# Changing a minibinder against a Microbacterium ArsR family transcriptional regulator

Target sequence: MSERNGLAIADVQRALGLSSVRVGIIRAAARGPVTAQDLMTELKVSRATLAPHTEALIAAGILVQQKDPTRAGARAGFNRLVWSVNPSVLADHLTVLSQSFSDGE

Starting binder: SLAEELLELLIDFLYDIIELFEKGSNMTKKEFKKEFVKIFSKHEDKFDKLMKKMKKAFGEDDEDEAARTYFKPFEKLYNFGKKVKKKLNQ

Modelled complex:
Amino acid sequence: MSERNGLAIADVQRALGLSSVRVGIIRAAARGPVTAQDLMTELKVSRATLAPHTEALIAAGILVQQKDPTRAGARAGFNRLVWSVNPSVLADHLTVLSQSFSDGE
Amino acid sequence: SLAEELLELLIDFLYDIIELFEKGSNMTKKEFKKEFVKIFSKHEDKFDKLMKKMKKAFGEDDEDEAARTYFKPFEKLYNFGKKVKKKLNQ
């Protein structure tokens, strides 16, 4: 089932989701730390749409969640988390995904 | 920085690979490999240059194991791309 490098193709497909929202999250977070509001605005999605995608990417280790050290105001305290991308984990996922196409060889 | 260069390359590559995945249900495995190699070749100059920079940066520092661990997933992707390209051309 899942033996190669600790990542199975099913786990990679789940993490990457192959959806424009999930890829857009990775793209935005790669430019620098972003908040949930930044992503909602850029991708034009609700928080409810965003949440399962960010949860999947965090569970995969592609998205790294940190508390924003620039938090300000009481409203900022409710959800001032920032997300960025771990390039090593992303590279591992890309390798497994790319290899899945050549399995039949 | 090397980390920024790596991340920019990986995101550009991811974008192309995801587009390929979206079309893949209509392709044979051989057609898919041809398209993968086109994508890899599109980015290959950047892959080659970044590999060279990383080897130079870490090749003289034996105690920088964290940097080598950070680099290894990229090296695996690079070697796989080179392997598929060679195999397709045979």

All structures and outcomes here were computed, with each change's effect inferred from a predicted interface rather than measured.

## Round 1: p.Tyr15Lys/p.Tyr70Asn

Binder Tyr15 touched target Val23 and hydrogen-bonded to Arg27; Tyr70 met target Pro87 and Ser88. With both changes present, the predicted hold stayed about level, and the starting design remained the parent. Lys15 found no steady partner, while Asn70 hydrogen-bonded to Ser88, so losses and gains may have cancelled.

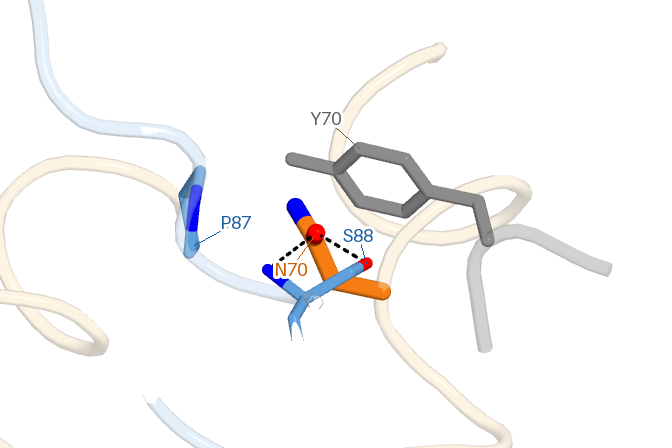
The p.Tyr70Asn change beside target Pro87 and Ser88, with the old side chain gray, the new orange and target residues blue. In every panel, a dashed line is a polar contact in that particular model; the text follows the consensus of the predictions, so the two can differ.

## Round 2: p.Tyr15Trp/p.Phe74Leu/p.Lys76Arg

Binder Tyr15 lay against target Val23 and Arg27, Phe74 grazed target Ala91, and Lys76 hydrogen-bonded to target Asn5. The predicted effect was a looser hold, and the changes were dropped. The variant could not be placed reliably, leaving the cause unclear.

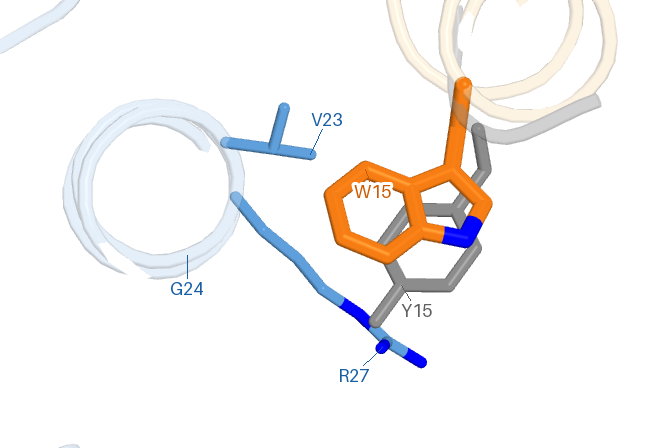
The p.Tyr15Trp change overlaid on the parent's pose, with target Val23, Gly24 and Arg27.

## Round 3: p.Lys76Arg/p.Phe80Tyr

Binder Lys76 reached target Asn5, and Phe80 rested on target Ser98, Gln99 and Ser102. When these changes were applied, predicted binding went up, giving a new parent. Arg76 added a salt bridge to target Asp92, and Tyr80 hydrogen-bonded to Ser102 and the Ser98 backbone. Either could have helped on this polar stretch of helix.

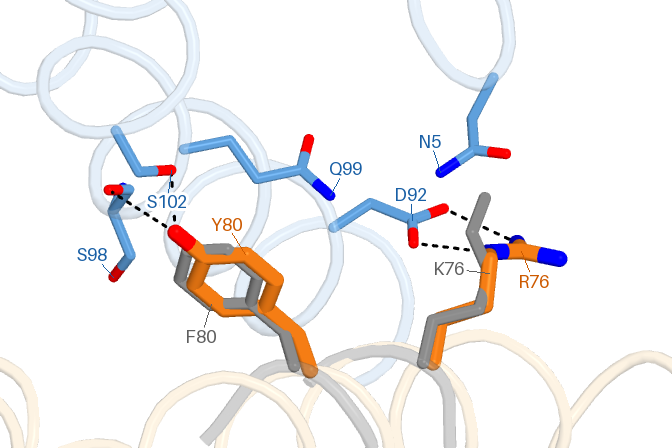
The p.Lys76Arg/p.Phe80Tyr changes with target Asn5, Asp92, Ser98, Gln99 and Ser102.

## Round 4: p.Phe21Ile

Phe21, in the binder's first helix, contacted target Leu97 and Phe101. Due to this change, the modelled interaction was undermined, and the parent stayed. Ile21 kept the same partners, so the contacts did not explain the loss; its branching near the backbone may have fitted less well.

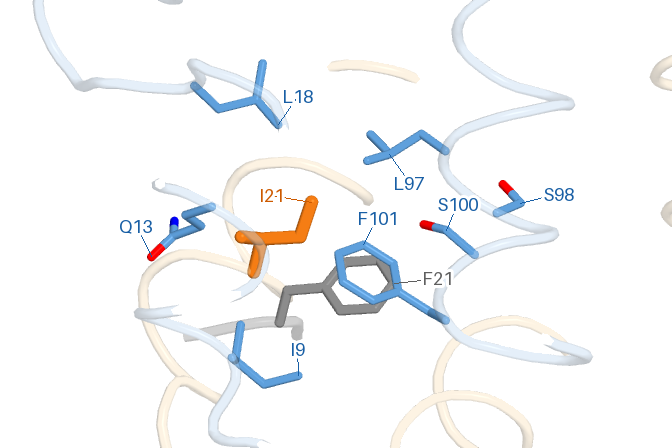
The p.Phe21Ile change with target residues including Leu18, Leu97 and Phe101.

## Round 5: p.Pro73Ala

Pro73, in the binder's third helix, sat against target Ser88 and Asp92. The change compromised predicted affinity and was discarded. The binder shifted, bringing Ala73 to target Leu94 and pulling binder Leu6 and Leu7 off target Pro87. Proline's rigid ring may have helped set the pose.

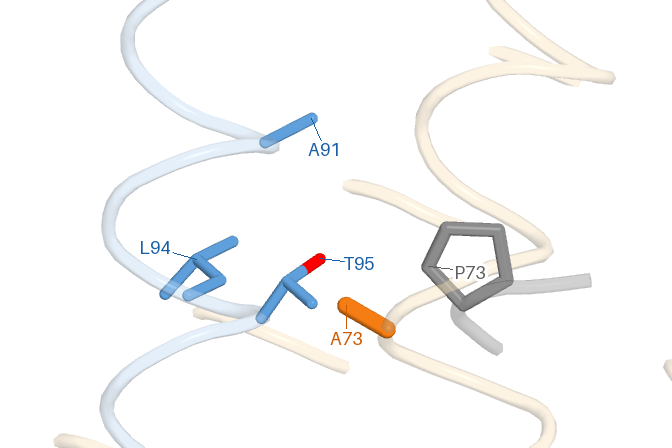
The p.Pro73Ala change, with the old binder overlaid on the new pose, near target Ala91, Leu94 and Thr95.

## Round 6: p.Leu6Arg/p.Leu14Tyr/p.Phe21Ile

Binder Leu6 touched target Pro87, Leu14 met target Ile26 and Leu94, and Phe21 met target Leu97 and Phe101. With these changes in place, the predicted hold was much the same, and the parent stood. Tyr14 extended to target Leu16 and Val23, perhaps offsetting the cost of Ile21, though Arg6, still on Pro87, could also have contributed.

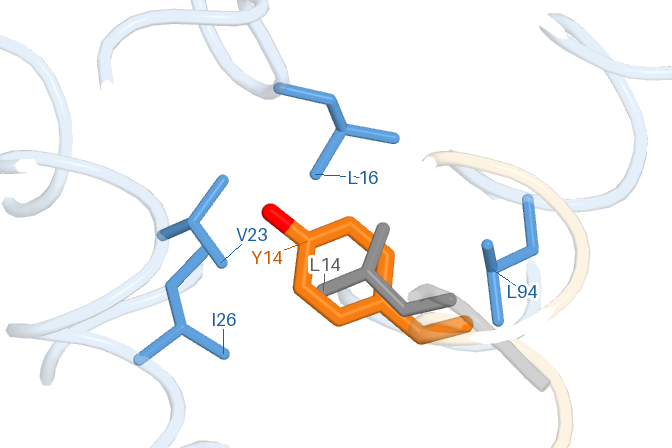
The p.Leu14Tyr change among target Leu16, Val23, Ile26 and Leu94.

## Round 7: p.Leu10Asn/p.Phe32Leu

Binder Leu10 nestled among target Pro87, Leu90, Ala91 and Leu94; Phe32 touched target Phe101. The modelled hold loosened, so neither change was kept. Leu32 still met Phe101, but Asn10 retained only Leu94. A polar amide in this hydrophobic patch was the likelier culprit.

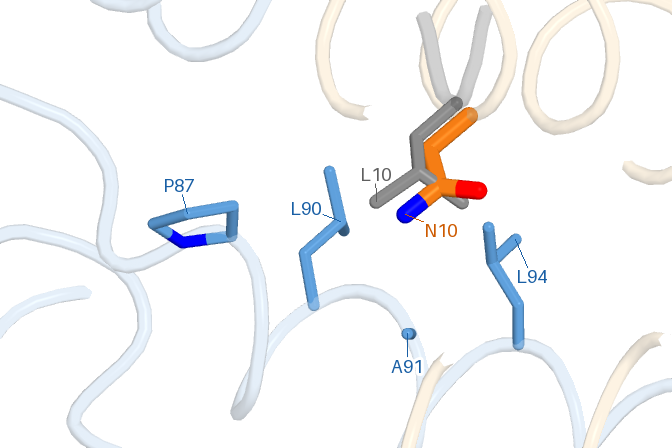
The p.Leu10Asn change with target Pro87, Leu90, Ala91 and Leu94.

## Round 8: p.Lys33Val

Lys33, in the binder's second helix, leaned on target Ser102. Once the change was applied, predicted binding went down, and the parent was retained. Val33 still touched Ser102, so the contacts offered no explanation, although valine generally suits helices less than lysine does.

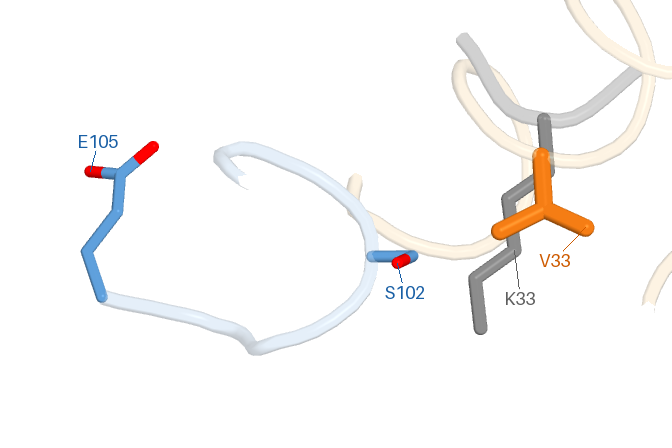
The p.Lys33Val change near target Ser102 and Glu105.

## Round 9: p.Glu4Arg/p.Glu22Asn

Neither glutamate, both in the binder's first helix, touched the target consistently. Owing to these changes, the predicted interaction was reinforced, and the variant became the parent. Arg4 had no steady partner and Asn22 only brushed target Leu18. Direct contacts explained little; reduced negative charge may have mattered.

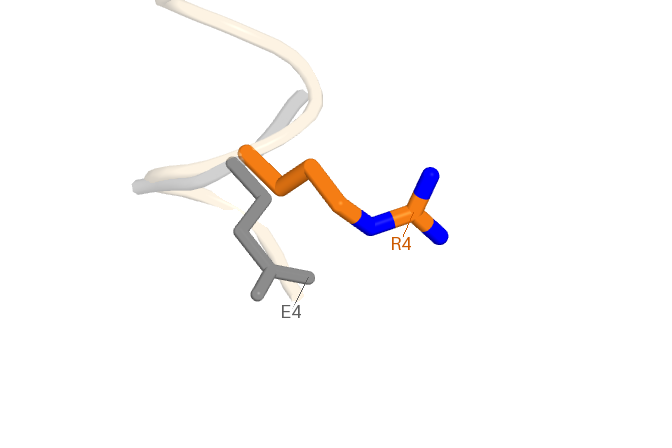
The p.Glu4Arg change, with no target residue near enough to draw.

## Round 10: p.Glu8Gln/p.Phe32Lys/p.Tyr80Thr

Binder Glu8 lacked a regular partner, Phe32 touched target Phe101, and Tyr80 hydrogen-bonded to target Ser98 and Ser102. The combination boosted predicted affinity and was carried forward. Gln8 stayed free, Lys32 met Phe101, and Thr80 touched target Ser98 and Gln99 without the hydrogen bonds. Those bonds were apparently dispensable, but the gain's source was unclear.

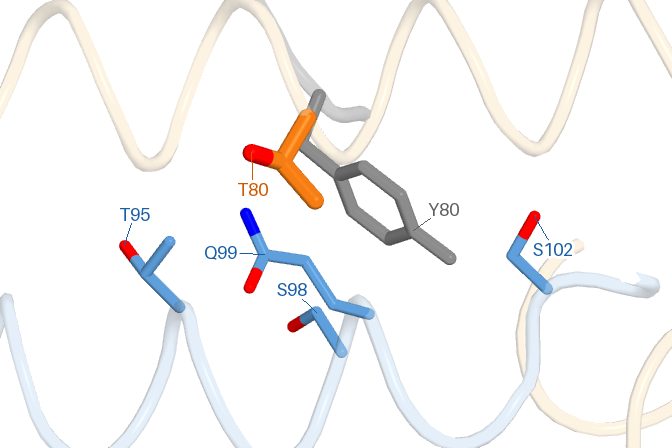
The p.Tyr80Thr change with target Thr95, Ser98, Gln99 and Ser102.

## Round 11: p.Ile11Ala

Binder Ile11 pressed against target Ile26, Arg27 and Ala30. With alanine present, the predicted hold tightened, making this the parent. Ala11 touched only Arg27. Fewer contacts did better, perhaps because a small side chain let the helices settle together.

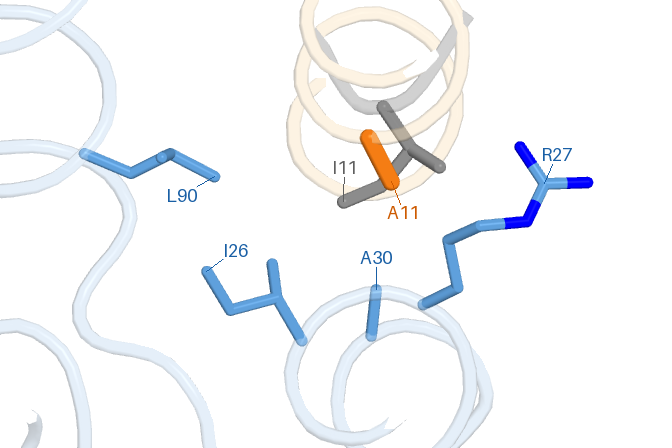
The p.Ile11Ala change facing target Ile26, Arg27, Ala30 and Leu90.

## Round 12: p.Tyr15Arg/p.Phe21Leu/p.Leu77Val

Binder Tyr15 lay on target Arg27, Phe21 skimmed target Gln13, and Leu77 met target Leu94 and Thr95. The predicted effect was a tighter hold, and all were adopted. Leu21 contacted target Leu18 and Phe101, Val77 met target Ala91 and Leu94, and Arg15 reached target Val23. Binder Arg4 and Gln8 also gained target Arg31. Better packing may have outweighed the like charges of Arg15 and Arg27.

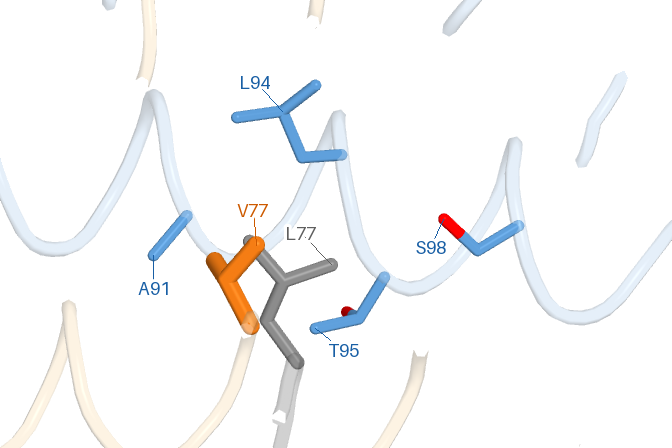
The p.Leu77Val change with target Ala91, Leu94, Thr95 and Ser98.

## Round 13: p.Asn22Asp/p.Phe36Gly/p.Pro73Met

Binder Asn22 hydrogen-bonded to the target's Leu18 backbone, Phe36 covered target Ser98 and Phe101, and Pro73 met target Pro87 and Ser88. On applying these changes, predicted binding fell steeply, and the parent stayed. No trustworthy pose emerged. Losing the amide donor, the aromatic ring or the proline could each have contributed.

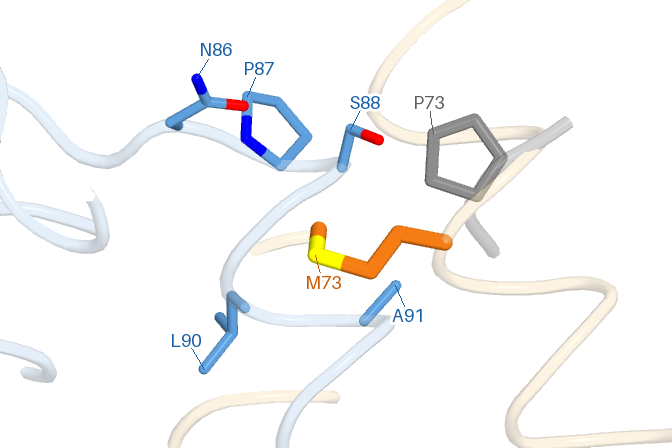
The p.Pro73Met change overlaid on the parent's pose, near target Pro87, Ser88 and Ala91.

## Round 14: p.Ile18Leu/p.Leu20His

Binder Ile18 touched target Leu16, Leu18 and Val23, while Leu20 met target Phe101. Due to this pair, the modelled interaction was weakened, and it was set aside. The binder's new Leu18 lost target Leu18, and His20 had no lasting contact. Thinner hydrophobic coverage was a plausible cause.

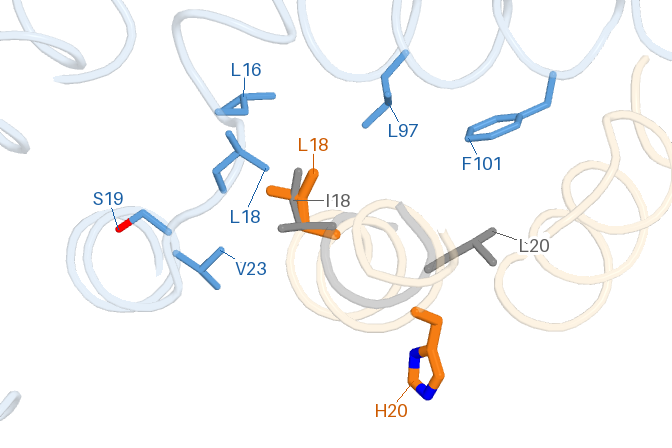
The p.Ile18Leu/p.Leu20His changes with target residues including Leu16, Leu18, Val23 and Phe101.

## Round 15: p.Gln8Tyr/p.Lys33Arg/p.Leu88Phe

Binder Gln8 touched target Ala30 and Arg31; Lys33 and Leu88 flanked target Phe101, with Leu88 also on Ser102. These changes reduced predicted affinity and were not kept. Tyr8 retained its partners and Arg33 hydrogen-bonded to Phe101's backbone, but Phe88 disengaged, possibly too bulky for that spot.

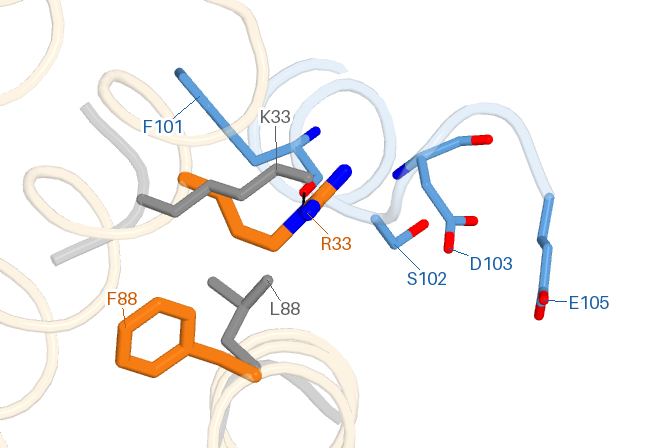
The p.Lys33Arg/p.Leu88Phe changes with target Phe101, Ser102, Asp103 and Glu105.

## Round 16: p.Ile17Trp/p.Phe36Asn/p.Leu88Val

Binder Ile17, Phe36 and Leu88 all touched target Phe101, and also target Leu97, Ser98 and Ser102, respectively. With these changes present, the predicted hold loosened greatly, and the parent stood. The pose was too uncertain to read, but altering size and polarity together may have disrupted the packing around Phe101.

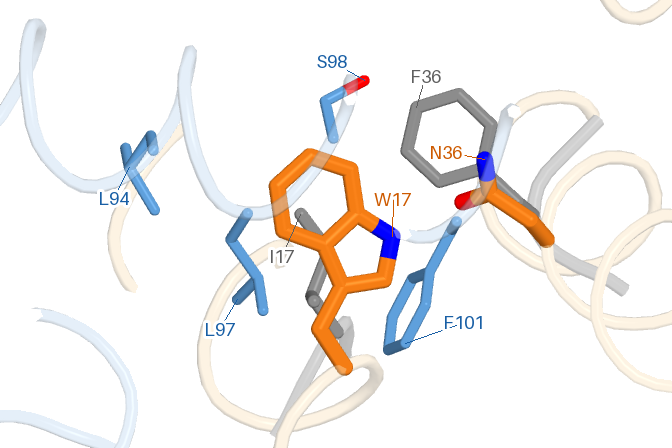
The p.Ile17Trp/p.Phe36Asn changes with target Leu94, Leu97, Ser98 and Phe101.

## Round 17: p.Ala11Met/p.Ile17Leu

Binder Ala11 touched target Arg27, and Ile17 bridged target Leu97 and Phe101. The modelled effect was a far looser hold, and both changes were rejected. Met11 added target Val23 and Ile26, yet binder Arg4 and Gln8 left target Arg31, and Leu17 lost Phe101. Renewed bulk at position 11 may have wedged the helices apart, though its effect was not isolated.

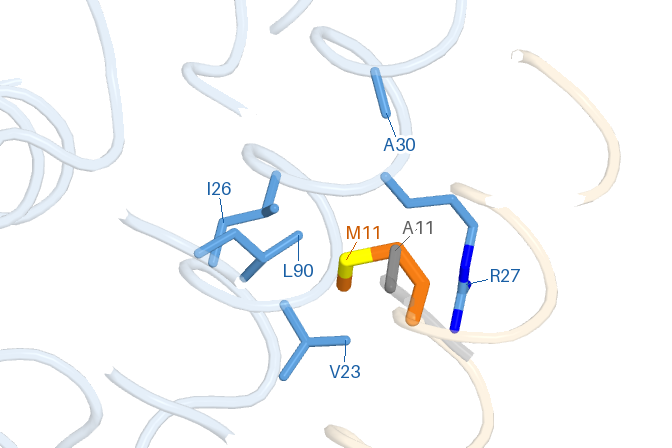
The p.Ala11Met change with target Val23, Ile26, Arg27, Ala30 and Leu90.

## Round 18: p.Arg4Trp/p.Thr80Leu/p.Val84Gln

Binder Arg4 hydrogen-bonded to the target's Arg31 backbone, Thr80 met target Thr95 and Gln99, and Val84 touched target Ser102. When these were applied, predicted binding dropped sharply, leaving the parent in place. Trp4 only grazed target Ala30 and Arg31, Leu80 traded Thr95 for Ser98, and Gln84 kept Ser102. Losing Arg4's hydrogen bond may have been partly responsible.

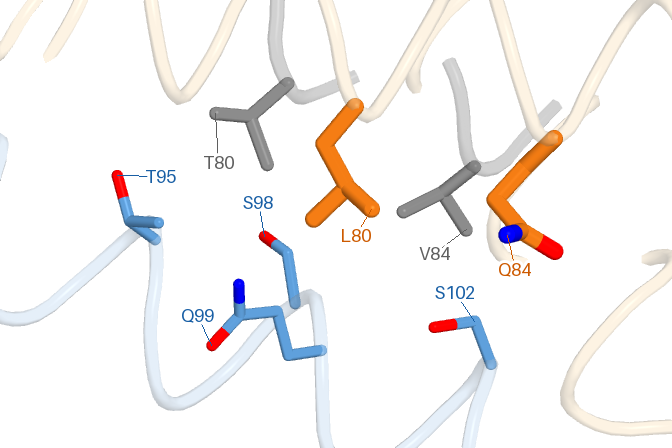
The p.Thr80Leu/p.Val84Gln changes with target Thr95, Ser98, Gln99 and Ser102.

## Round 19: p.Asp12Asn/p.Arg76Glu/p.Val84Ile

Binder Asp12 and Arg76 formed salt bridges with target Arg27 and Asp92, respectively; Val84 touched target Ser102. Under these changes, the predicted interaction was essentially undisturbed, and the parent was kept. Asn12 hydrogen-bonded to Arg27, Glu76 moved to target Thr95, and Ile84 stayed on Ser102. Neither salt bridge appeared essential.

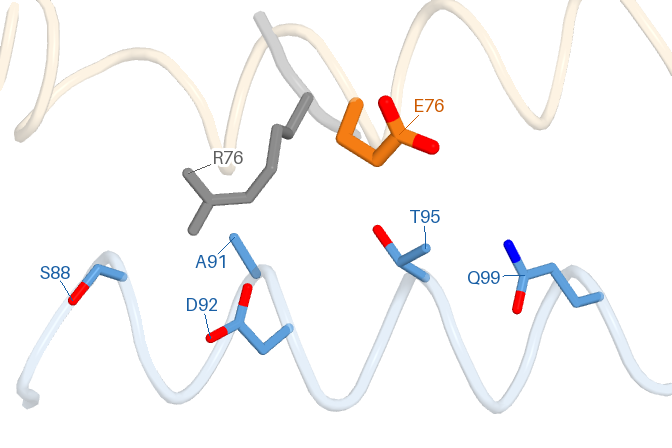
The p.Arg76Glu change with target Ser88, Ala91, Asp92, Thr95 and Gln99.

## What the target wants

The best design came from round 12 and carried the changes of rounds 3, 9, 10, 11 and 12. Its interface was confidently modelled, and its predicted binding far exceeded the start's.

Final binder: SLARELLQLLADFLRDIIELLNKGSNMTKKEKKKEFVKIFSKHEDKFDKLMKKMKKAFGEDDEDEAARTYFKPFERVYNTGKKVKKKLNQ

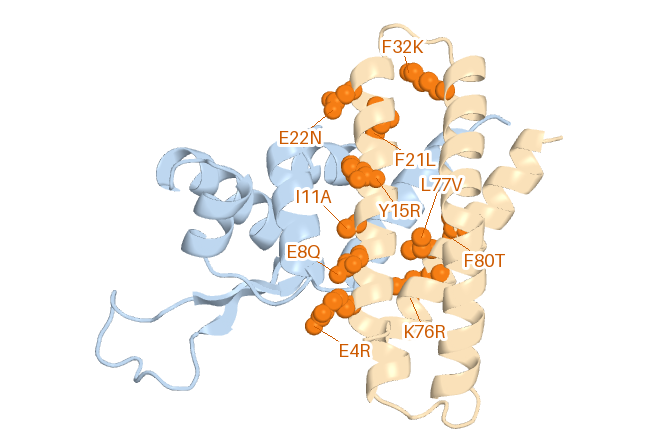
The final complex, target pale blue and binder pale orange, with side chains that differ from the start as orange spheres.

The predictions favored hydrophobic side chains at binder positions 10, 14, 18 and 77, against the target surface formed by Leu16, Leu18, Val23, Ile26, Leu90 and Leu94. They likewise favored binder Ile17, Leu20, Leu21, Phe36 and Leu88 around target Phe101. At the edges, binder Arg4 and Asn22 supplied hydrogen bonds to the target backbone, while the salt bridges were replaceable.

Single changes gave the clearest guidance: the predictions preferred small alanine at binder position 11, proline over alanine at 73, and lysine over valine at 33, and disfavored isoleucine at 21. Combined changes suggested, less firmly, avoiding polar residues at 10 and 20, bulk at 11, and loss of the aromatic ring at 36.